The target is a DUF600 family protein from Paenibacillus anaericanus.

Its sequence is: MNKLFNSKELIQENLNKIINNYNSEIAGNVEAKITSFSWNGMLNDFLLEFTIGNTKLTFRVNSELCKEKGYNFNDMNVIDQFEKEIHYLKRAYYRGIYSKDYLPFVTW

Our starting antibody Fv, numbered sequentially along each chain, is: VH: EVKLVESGEGLVKPGGSLKLSCAASGFTINKYSMSWVRQTPEKRLDWVAYIRGGDGNAYYADTVKGRFTISRDNARNTLYLQMSSLKSEDTAMYYCTRHRVLRQSIIMDVWGTGTTVTVSS VL: DIVMTQSQKFMSTSVGDRVSVTCKASQNVHHFVAWYQQKSGQSPKVVIYSASYRHSGVPDRFTGSGSGTDFTLTISNVQSEDLAEYFCHQSASSPLTFGGGTKLEIK

Here is the predicted structure of the unmutated complex.
Amino acid sequence: MNKLFNSKELIQENLNKIINNYNSEIAGNVEAKITSFSWNGMLNDFLLEFTIGNTKLTFRVNSELCKEKGYNFNDMNVIDQFEKEIHYLKRAYYRGIYSKDYLPFVTW
Amino acid sequence: EVKLVESGEGLVKPGGSLKLSCAASGFTINKYSMSWVRQTPEKRLDWVAYIRGGDGNAYYADTVKGRFTISRDNARNTLYLQMSSLKSEDTAMYYCTRHRVLRQSIIMDVWGTGTTVTVSS
Amino acid sequence: DIVMTQSQKFMSTSVGDRVSVTCKASQNVHHFVAWYQQKSGQSPKVVIYSASYRHSGVPDRFTGSGSGTDFTLTISNVQSEDLAEYFCHQSASSPLTFGGGTKLEIK
Repeated sequence: MNKLFNSKELIQENLNKIINNYNSEIAGNVEAKITSFSWNGMLNDFLLEFTIGNTKLTFRVNSELCKEKGYNFNDMNVIDQFEKEIHYLKRAYYRGIYSKDYLPFVTW
Repeated sequence: EVKLVESGEGLVKPGGSLKLSCAASGFTINKYSMSWVRQTPEKRLDWVAYIRGGDGNAYYADTVKGRFTISRDNARNTLYLQMSSLKSEDTAMYYCTRHRVLRQSIIMDVWGTGTTVTVSS
Repeated sequence: DIVMTQSQKFMSTSVGDRVSVTCKASQNVHHFVAWYQQKSGQSPKVVIYSASYRHSGVPDRFTGSGSGTDFTLTISNVQSEDLAEYFCHQSASSPLTFGGGTKLEIK
């Protein structure tokens, strides 16, 4: 986990940047929104709720989940991981085909 | 076979101390987060303490903070709960548990057999 | 702390019936709820995780549902071996908290 967890303002700023980039493209324009996020120190748990159109989704990264999926939590940048997964969701939404292999930390 | 067995049961006066042990077999304890959970005589389940897999950071319920210490001995594959300044409210069956993550939910997929702590004057 | 409330402490039913155990969270726990079964003299064991998924070896007559704050464990075609206490549990936030339990009695 990186230094971004030390400031909610920096996290919000980075999330806003990702969402603005997601929403800026014209083709397949279904709006994404962040509805909440939180950090829990006991679980090393970043929990983010967001929507794509009318679909409510959860992005969750924690030390337990990282171990189960073969990730090193200490090397994980959760903001970069969210960006990867939301970009995959954008492509997959447009094509109508989803693979869970590319969404290790998103559920709905 | 994955298995957890607690020991260290006791009858203790208020203010006393007791150390519980939890022997694990079938898995390596430092690869998993683990907890102590107690069940009161009224059958309520209360989480007591947690030790994170890997780095071993420990966390405690407010009701036991400063009085209880969770620890592990990786060489013996054993989890411990050191209890001090015991109160009558600490009377319970104590379970050690292993955490897993399934579909992003954290569950306690293995529970020990339990060990009884009784605090009475 | 998130409080998990099981409003019914006891439920009585007959073999073959359908029974539903409810659990309400004091705040949004998304789908991060598990259900534990505890038979007399035994430690709890997980039967449902992530609101609706059966743990390995759990009969398909056990189903879980809900998200957000309202959750239900349903047992259809109740069998005598389902006599147990059932606890909901949330893992959305620390501390991890259990409901107060619902004891199912089979007539």

Every structure and binding effect here comes from computation, not from measurement.

Trial 1, VH Ser33Thr + Tyr59Phe, is predicted to impair binding relative to the starting design, our template. In that template, VH Ser33 hydrogen-bonds to the target's Glu64, while VH Tyr59 rests against target Gly41 and Met42 and bonds to the Gly41 backbone. Phenylalanine lacks the hydroxyl for that bond, and threonine adds a methyl group beside a polar contact. The variant cannot be placed reliably on the target, and either mutation could be responsible.

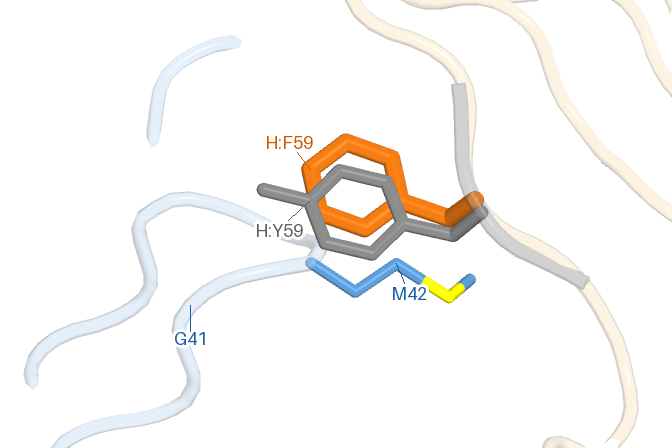
VH Tyr59Phe overlaid on the template's pose, with the old side chain gray, the new one orange, and target Gly41 and Met42 blue. Dashes in these pictures mark polar contacts in a single prediction; the discussion ignores those that don't recur across predictions.

In trial 2, VH Tyr50His + Gly54Ser is computed to be unfavorable. VH Tyr50 lies against the target's Met42 and Leu43 and hydrogen-bonds to its Glu64, whereas VH Gly54 makes no consistent contact. No dependable complex emerges. A smaller, more polar histidine may cover those hydrophobic residues poorly, though the serine could also contribute.

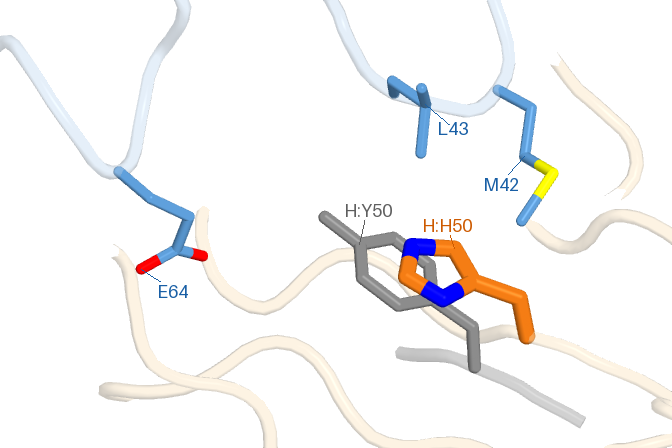
VH Tyr50His beside target Met42, Leu43 and Glu64.

Trial 3 takes us to VL Phe32Trp + Ser93Thr, and the prediction is impaired binding. VL Phe32 sits against target Leu47, Thr58 and Arg60, while VL Ser93 only grazes target Asn40. Tryptophan may be too bulky for the phenyl ring's niche, but with paired mutations and an uncertain structure, that remains a guess.

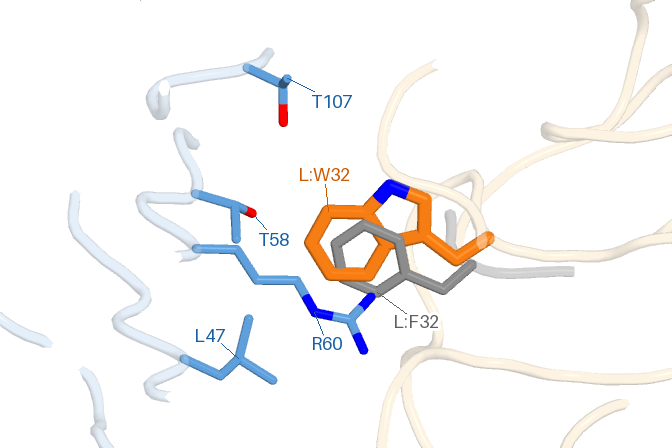
VL Phe32Trp among target Leu47, Thr58, Arg60 and Thr107.

VL His30Glu, alone in trial 4, is predicted to impair binding. The histidine contacts the target's Leu47 and Glu49, hydrogen-bonding to the latter. We get no trustworthy view of the new contacts, but repulsion between neighboring carboxylates is a natural explanation.

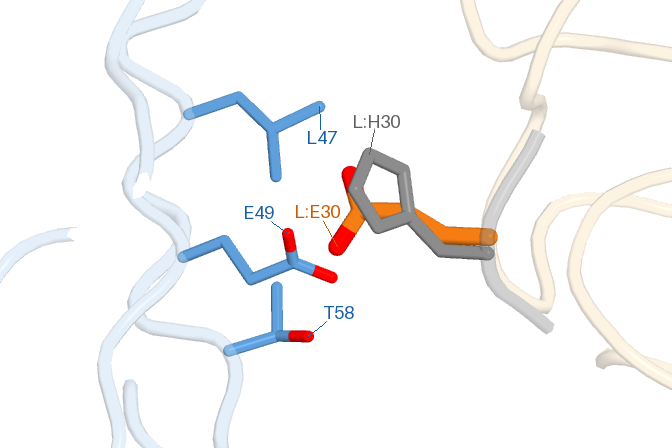
VL His30Glu overlaid on the template's pose, near target Leu47, Glu49 and Thr58.

For trial 5, VH Lys31Ser + Gly54Tyr, the computed effect is unfavorable. VH Lys31 merely brushes target Lys67, and VH Gly54 has no regular partner, yet the variant loses its well-defined placement. The contacts don't explain this. Possibly the loop needs glycine's backbone freedom.

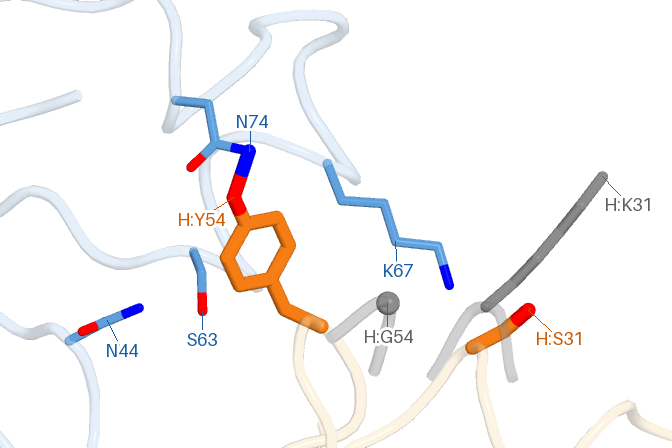
VH Lys31Ser + Gly54Tyr with target Asn44, Ser63, Lys67 and Asn74.

Trial 6 is VL Ser94Arg, which is predicted to impair binding. The small serine hydrogen-bonds to the target's Asn40 and nestles against its Met42. A long, charged arginine may simply not fit there, although the modelled complex is too uncertain to show where it goes.

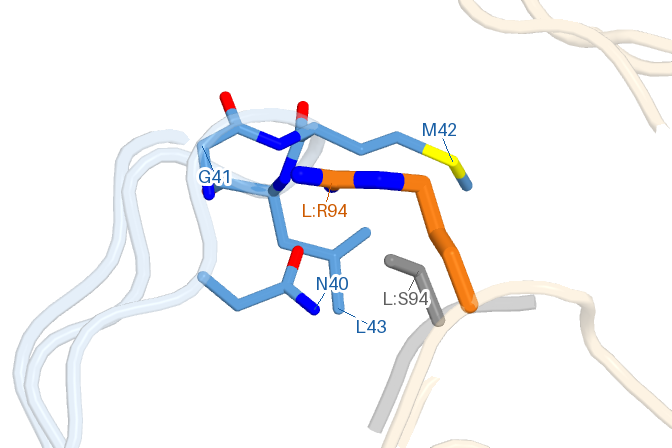
VL Ser94Arg overlaid on the template's pose, beside target Asn40, Gly41, Met42 and Leu43.

With VH Tyr50Gln + Asp55Thr, trial 7 is computed to be unfavorable. VH Asp55 has no lasting contact with the target, so suspicion falls on removing the VH Tyr50 ring from target Met42 and Leu43. Still, the variant has no settled binding geometry, and this pair cannot separate the two effects.

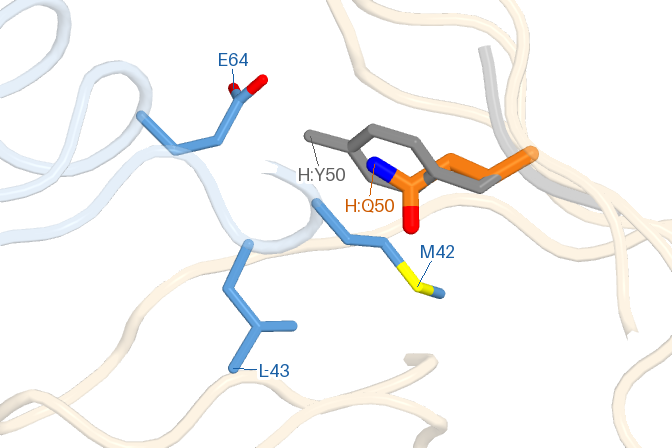
VH Tyr50Gln next to target Met42, Leu43 and Glu64.

Trial 8 combines VH Tyr50Phe + Ile106Met and is predicted to impair binding. Both original residues touch the target's Leu43. Phenylalanine keeps the ring but drops the hydroxyl that reaches target Glu64, while methionine replaces a branched side chain with a more flexible one. Without a reliable structure or either mutation alone, we cannot conclude that the hydroxyl is needed.

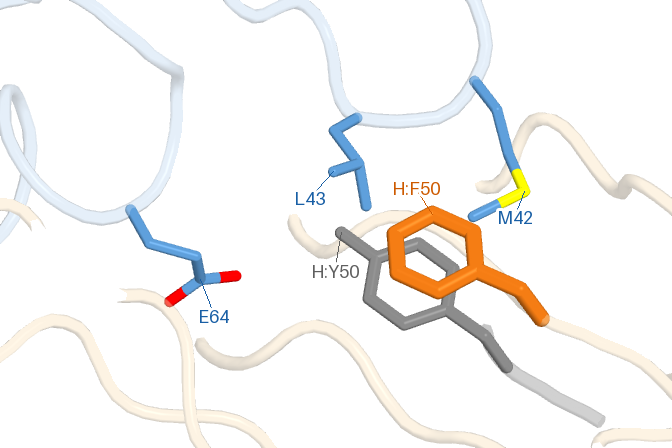
VH Tyr50Phe with target Met42, Leu43 and Glu64.

In trial 9, VH Tyr59Phe + VL Ser94Tyr gives an unfavorable computed result. The VH mutation again removes the hydroxyl that bonds to the target's Gly41 backbone, and the VL mutation puts a large ring where serine meets target Asn40 and Met42. The new arrangement is unresolved, and the lost bond, crowding, or both could be at work.

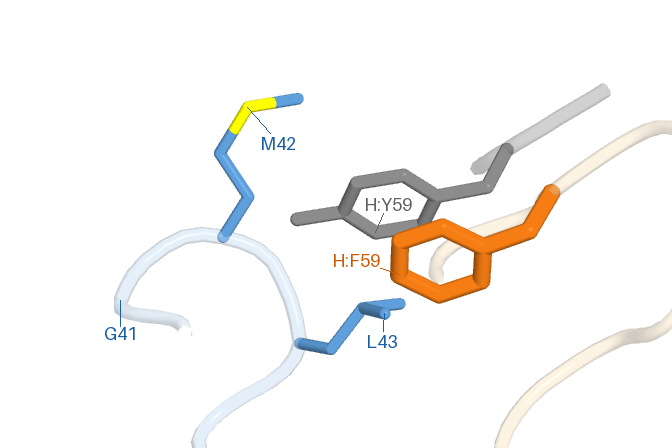
VH Tyr59Phe near target Gly41, Met42 and Leu43.

Trial 10 has VH Tyr50Gln by itself, and it is predicted to impair binding. So this mutation is enough to unsettle the modelled complex without its partner from trial 7. Glutamine can form hydrogen bonds, but it offers target Met42 and Leu43 no broad aromatic face, which suggests that the ring's packing matters.

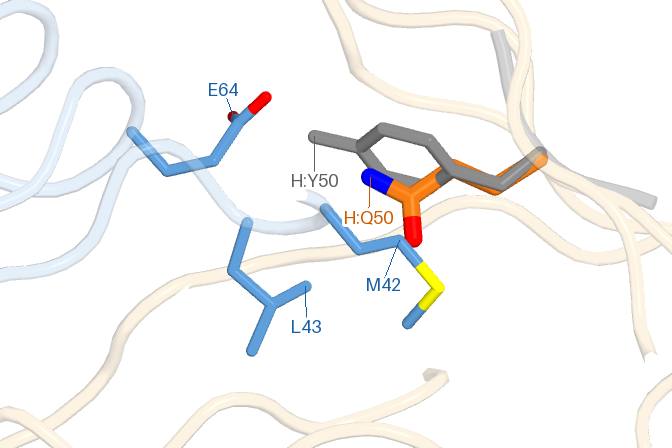
VH Tyr50Gln and the target's Met42, Leu43 and Glu64.

Next, trial 11, VH Tyr50Ser + Arg52Ser, is computed to be unfavorable. Along with the tyrosine ring, it removes the arginine that hydrogen-bonds to the backbone of target Gly41 and Met42. Serines are probably too short to replace either interaction, and no convincing bound arrangement appears. The starting design is still our template.

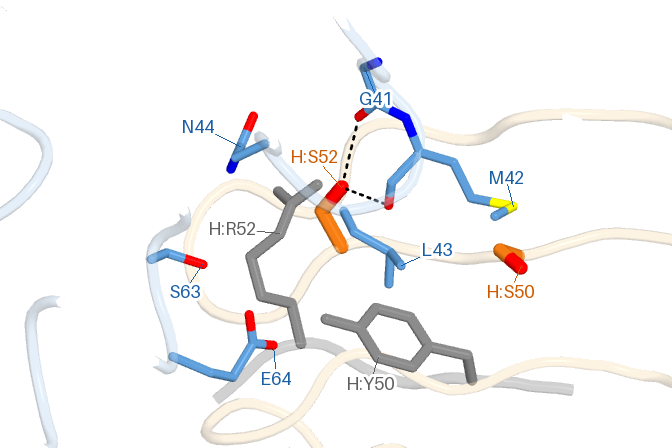
VH Tyr50Ser + Arg52Ser with target Gly41, Met42, Leu43, Asn44, Ser63 and Glu64.

Trial 12 combines VH Gln104Ser + VL His31Gln and is predicted to improve binding. VH Gln104 lies against target Arg60, Leu65 and Thr107, and hydrogen-bonds to Thr107 and the target's Phe105 backbone. Serine gives up much of this, keeping only the packing against Arg60 and the bond from its own backbone to that residue.

Meanwhile, VL Gln31 preserves the histidine's hydrogen bond to target Thr107 and also reaches target Thr58. A flexible amide that both donates and accepts plausibly suits these hydroxyls, though this trial cannot divide the credit. Both mutations go forward in the new template.

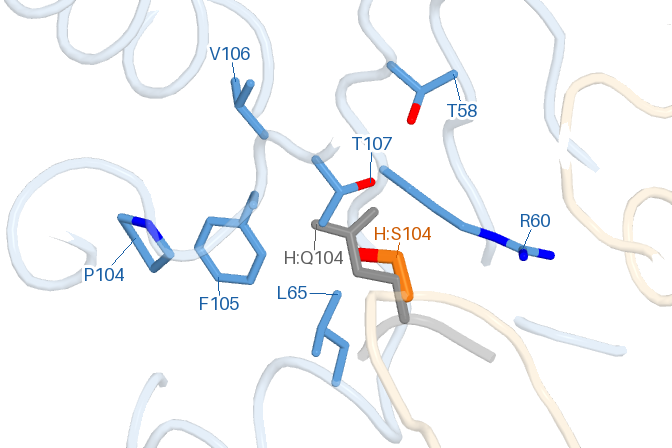
VH Gln104Ser among target Thr58, Arg60, Leu65, Phe105 and Thr107.

Trial 13 repeats VL His30Glu on this template, where it is predicted to impair binding severely. The histidine now touches target Thr58 as well as Leu47 and Glu49, and still bonds to Glu49. Glutamate again leaves the complex ill-defined, consistent with charge repulsion in both backgrounds.

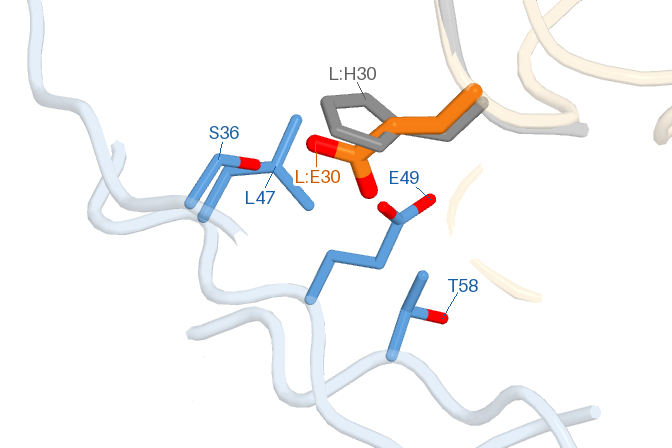
VL His30Glu overlaid on the template's pose, with target Ser36, Leu47, Glu49 and Thr58.

For trial 14, VH Arg103Lys + VL Leu96Phe, the computed effect is strongly unfavorable. VH Arg103 hydrogen-bonds to the backbone of target Trp108, despite lying near the positive charge of target Lys100. Lysine would keep that repulsion while perhaps losing the bond. VL Leu96 only skims target Met42 and Leu43, where phenylalanine might cause crowding. The variant's placement is too doubtful to tell these possibilities apart.

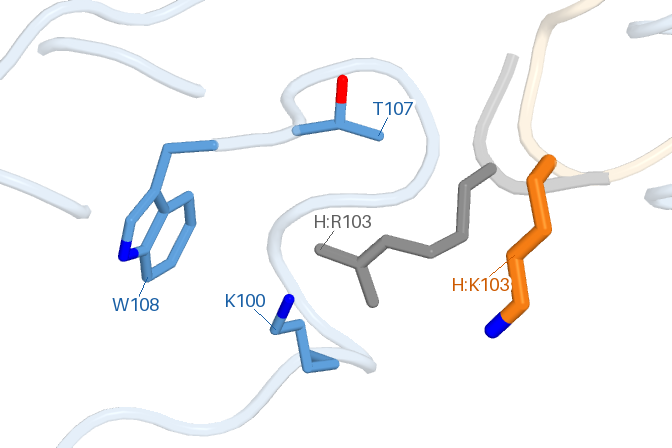
VH Arg103Lys beside target Lys100, Thr107 and Trp108.

Trial 15 is VL Ser94Gly, which is predicted to improve binding greatly. In the current template, the serine touches target Met42 but no longer bonds to target Asn40. Glycine gives up that packing and hydrogen-bonds to Asn40 through its own backbone.

The effects spread. VL Ser93 also gains a hydrogen bond to target Asn40, VH Arg52 settles against target Asn44, and the VH Ser33 backbone bonds to target Glu64, while VH Tyr50 loses its bond to that glutamate. Removing the side chain may let the loop bend and the whole Fv seat more closely. It also appears that the VH Tyr50 hydrogen bond is dispensable here. VL Gly94 joins the template.

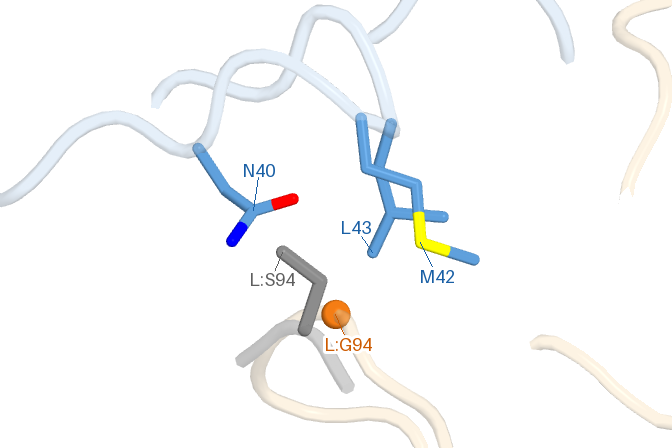
VL Ser94Gly near target Asn40, Met42 and Leu43.

In trial 16, VL Tyr53Trp + Gly94Asn is computed to be highly unfavorable. VL Tyr53 makes only glancing contact with target Trp108, while VL Gly94 supplies its backbone bond to target Asn40. The new contacts cannot be assigned with confidence. Crowding at VL position 94 would agree with the arginine and tyrosine trials, but the tryptophan may share the blame.

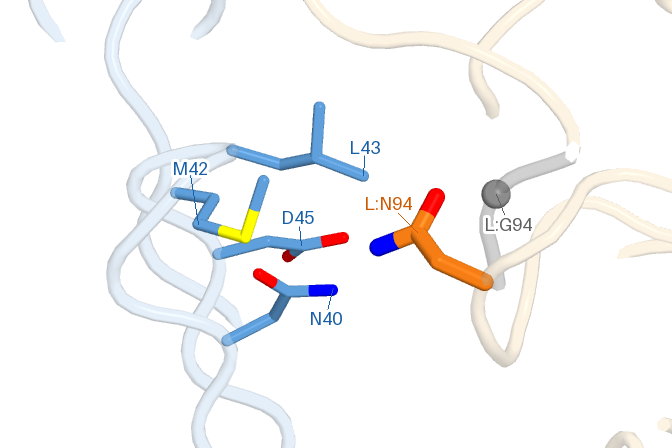
VL Gly94Asn with target Asn40, Met42, Leu43 and Asp45.

Trial 17, the reversion VH Ser104Gln, is predicted to impair binding. Glutamine retains serine's backbone bond and packing with target Arg60 and adds contact with target Phe105 and Thr107, though its original hydrogen bonds to them do not return. The added contact doesn't explain the result; perhaps confining a long polar side chain costs more than it repays. This does isolate a preference for serine in the present template, so serine stays.

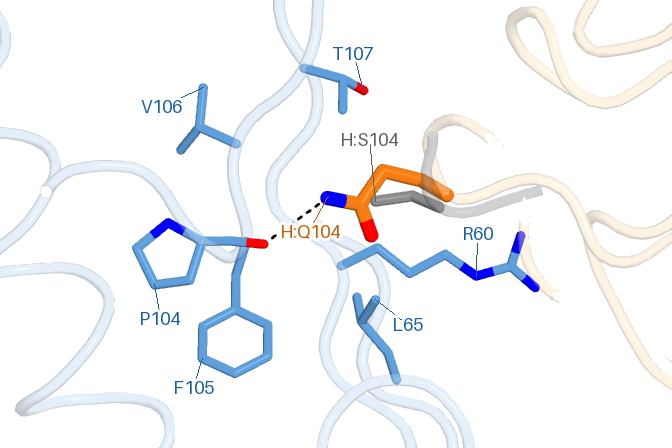
VH Ser104Gln among target Arg60, Leu65, Phe105 and Thr107.

With VH Ile106Tyr, trial 18 is computed to be unfavorable. Isoleucine rests against the target's Leu43. Tyrosine keeps that contact, hydrogen-bonds to the Leu43 backbone and reaches target Glu64. Elsewhere, VL Asn28 gains a bond to target Glu49 and VL Leu96 meets target Met42, but VH Tyr50 loses contact with Leu43. The larger ring may disturb packing that is worth more than these additions, and the template keeps isoleucine.

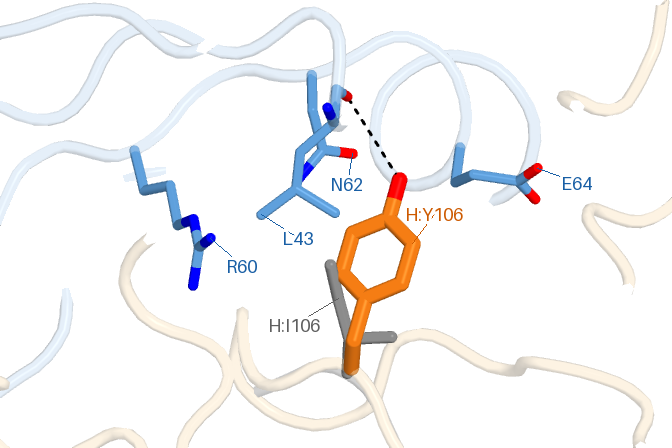
VH Ile106Tyr beside target Leu43, Arg60, Asn62 and Glu64.

The best design overall therefore carries VH Gln104Ser + VL His31Gln + VL Ser94Gly. It is predicted to bind far better than the starting Fv, with a confidently modelled interface.

Its sequence is: VH: EVKLVESGEGLVKPGGSLKLSCAASGFTINKYSMSWVRQTPEKRLDWVAYIRGGDGNAYYADTVKGRFTISRDNARNTLYLQMSSLKSEDTAMYYCTRHRVLRSSIIMDVWGTGTTVTVSS VL: DIVMTQSQKFMSTSVGDRVSVTCKASQNVHQFVAWYQQKSGQSPKVVIYSASYRHSGVPDRFTGSGSGTDFTLTISNVQSEDLAEYFCHQSASGPLTFGGGTKLEIK

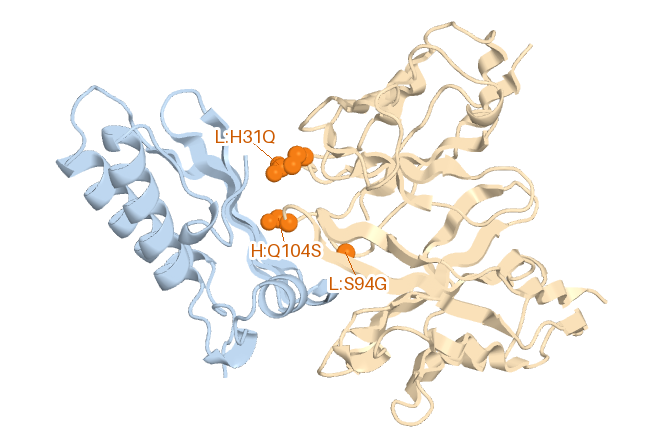
The whole final complex, with the target pale blue, the binder pale orange, and side chains that differ from the start as orange spheres.

So what does this target want from a binder? Around its Met42 and Leu43, the predictions favor an aromatic and aliphatic cover, supplied by VH Trp47, Tyr50, Tyr59 and Ile106 and by VL Leu96. Single mutations support tyrosine over glutamine at VH 50 and isoleucine over tyrosine at VH 106. The favored model surrounds this patch with polar partners: VH Arg52 and Tyr59 bond to the target's backbone, VH Ser33 bonds to its Glu64, and VH Arg100 forms a salt bridge with its Glu68, which VH Val101 also touches. Their individual contributions are untested.

Beside target Asn40, the predictions favor glycine at VL 94, with VL Ser93 bonding alongside. At target Arg60, they favor a small serine at VH 104, in a site shared with the VL Phe32 ring and the VL Ser91 backbone. Histidine at VL 30 suits target Glu49. Glutamine at VL 31 links target Thr58 and Thr107, and VH Arg103 reaches the target's Trp108 backbone, though neither position is varied alone.

What the predictions discourage is a negative charge facing target Glu49, bulk at VL 94, and loss of the large ring at VH 50. They also caution against choosing a side chain simply because it touches more of the target: at both VH 104 and VH 106, the smaller residue is computed to be the more favorable one.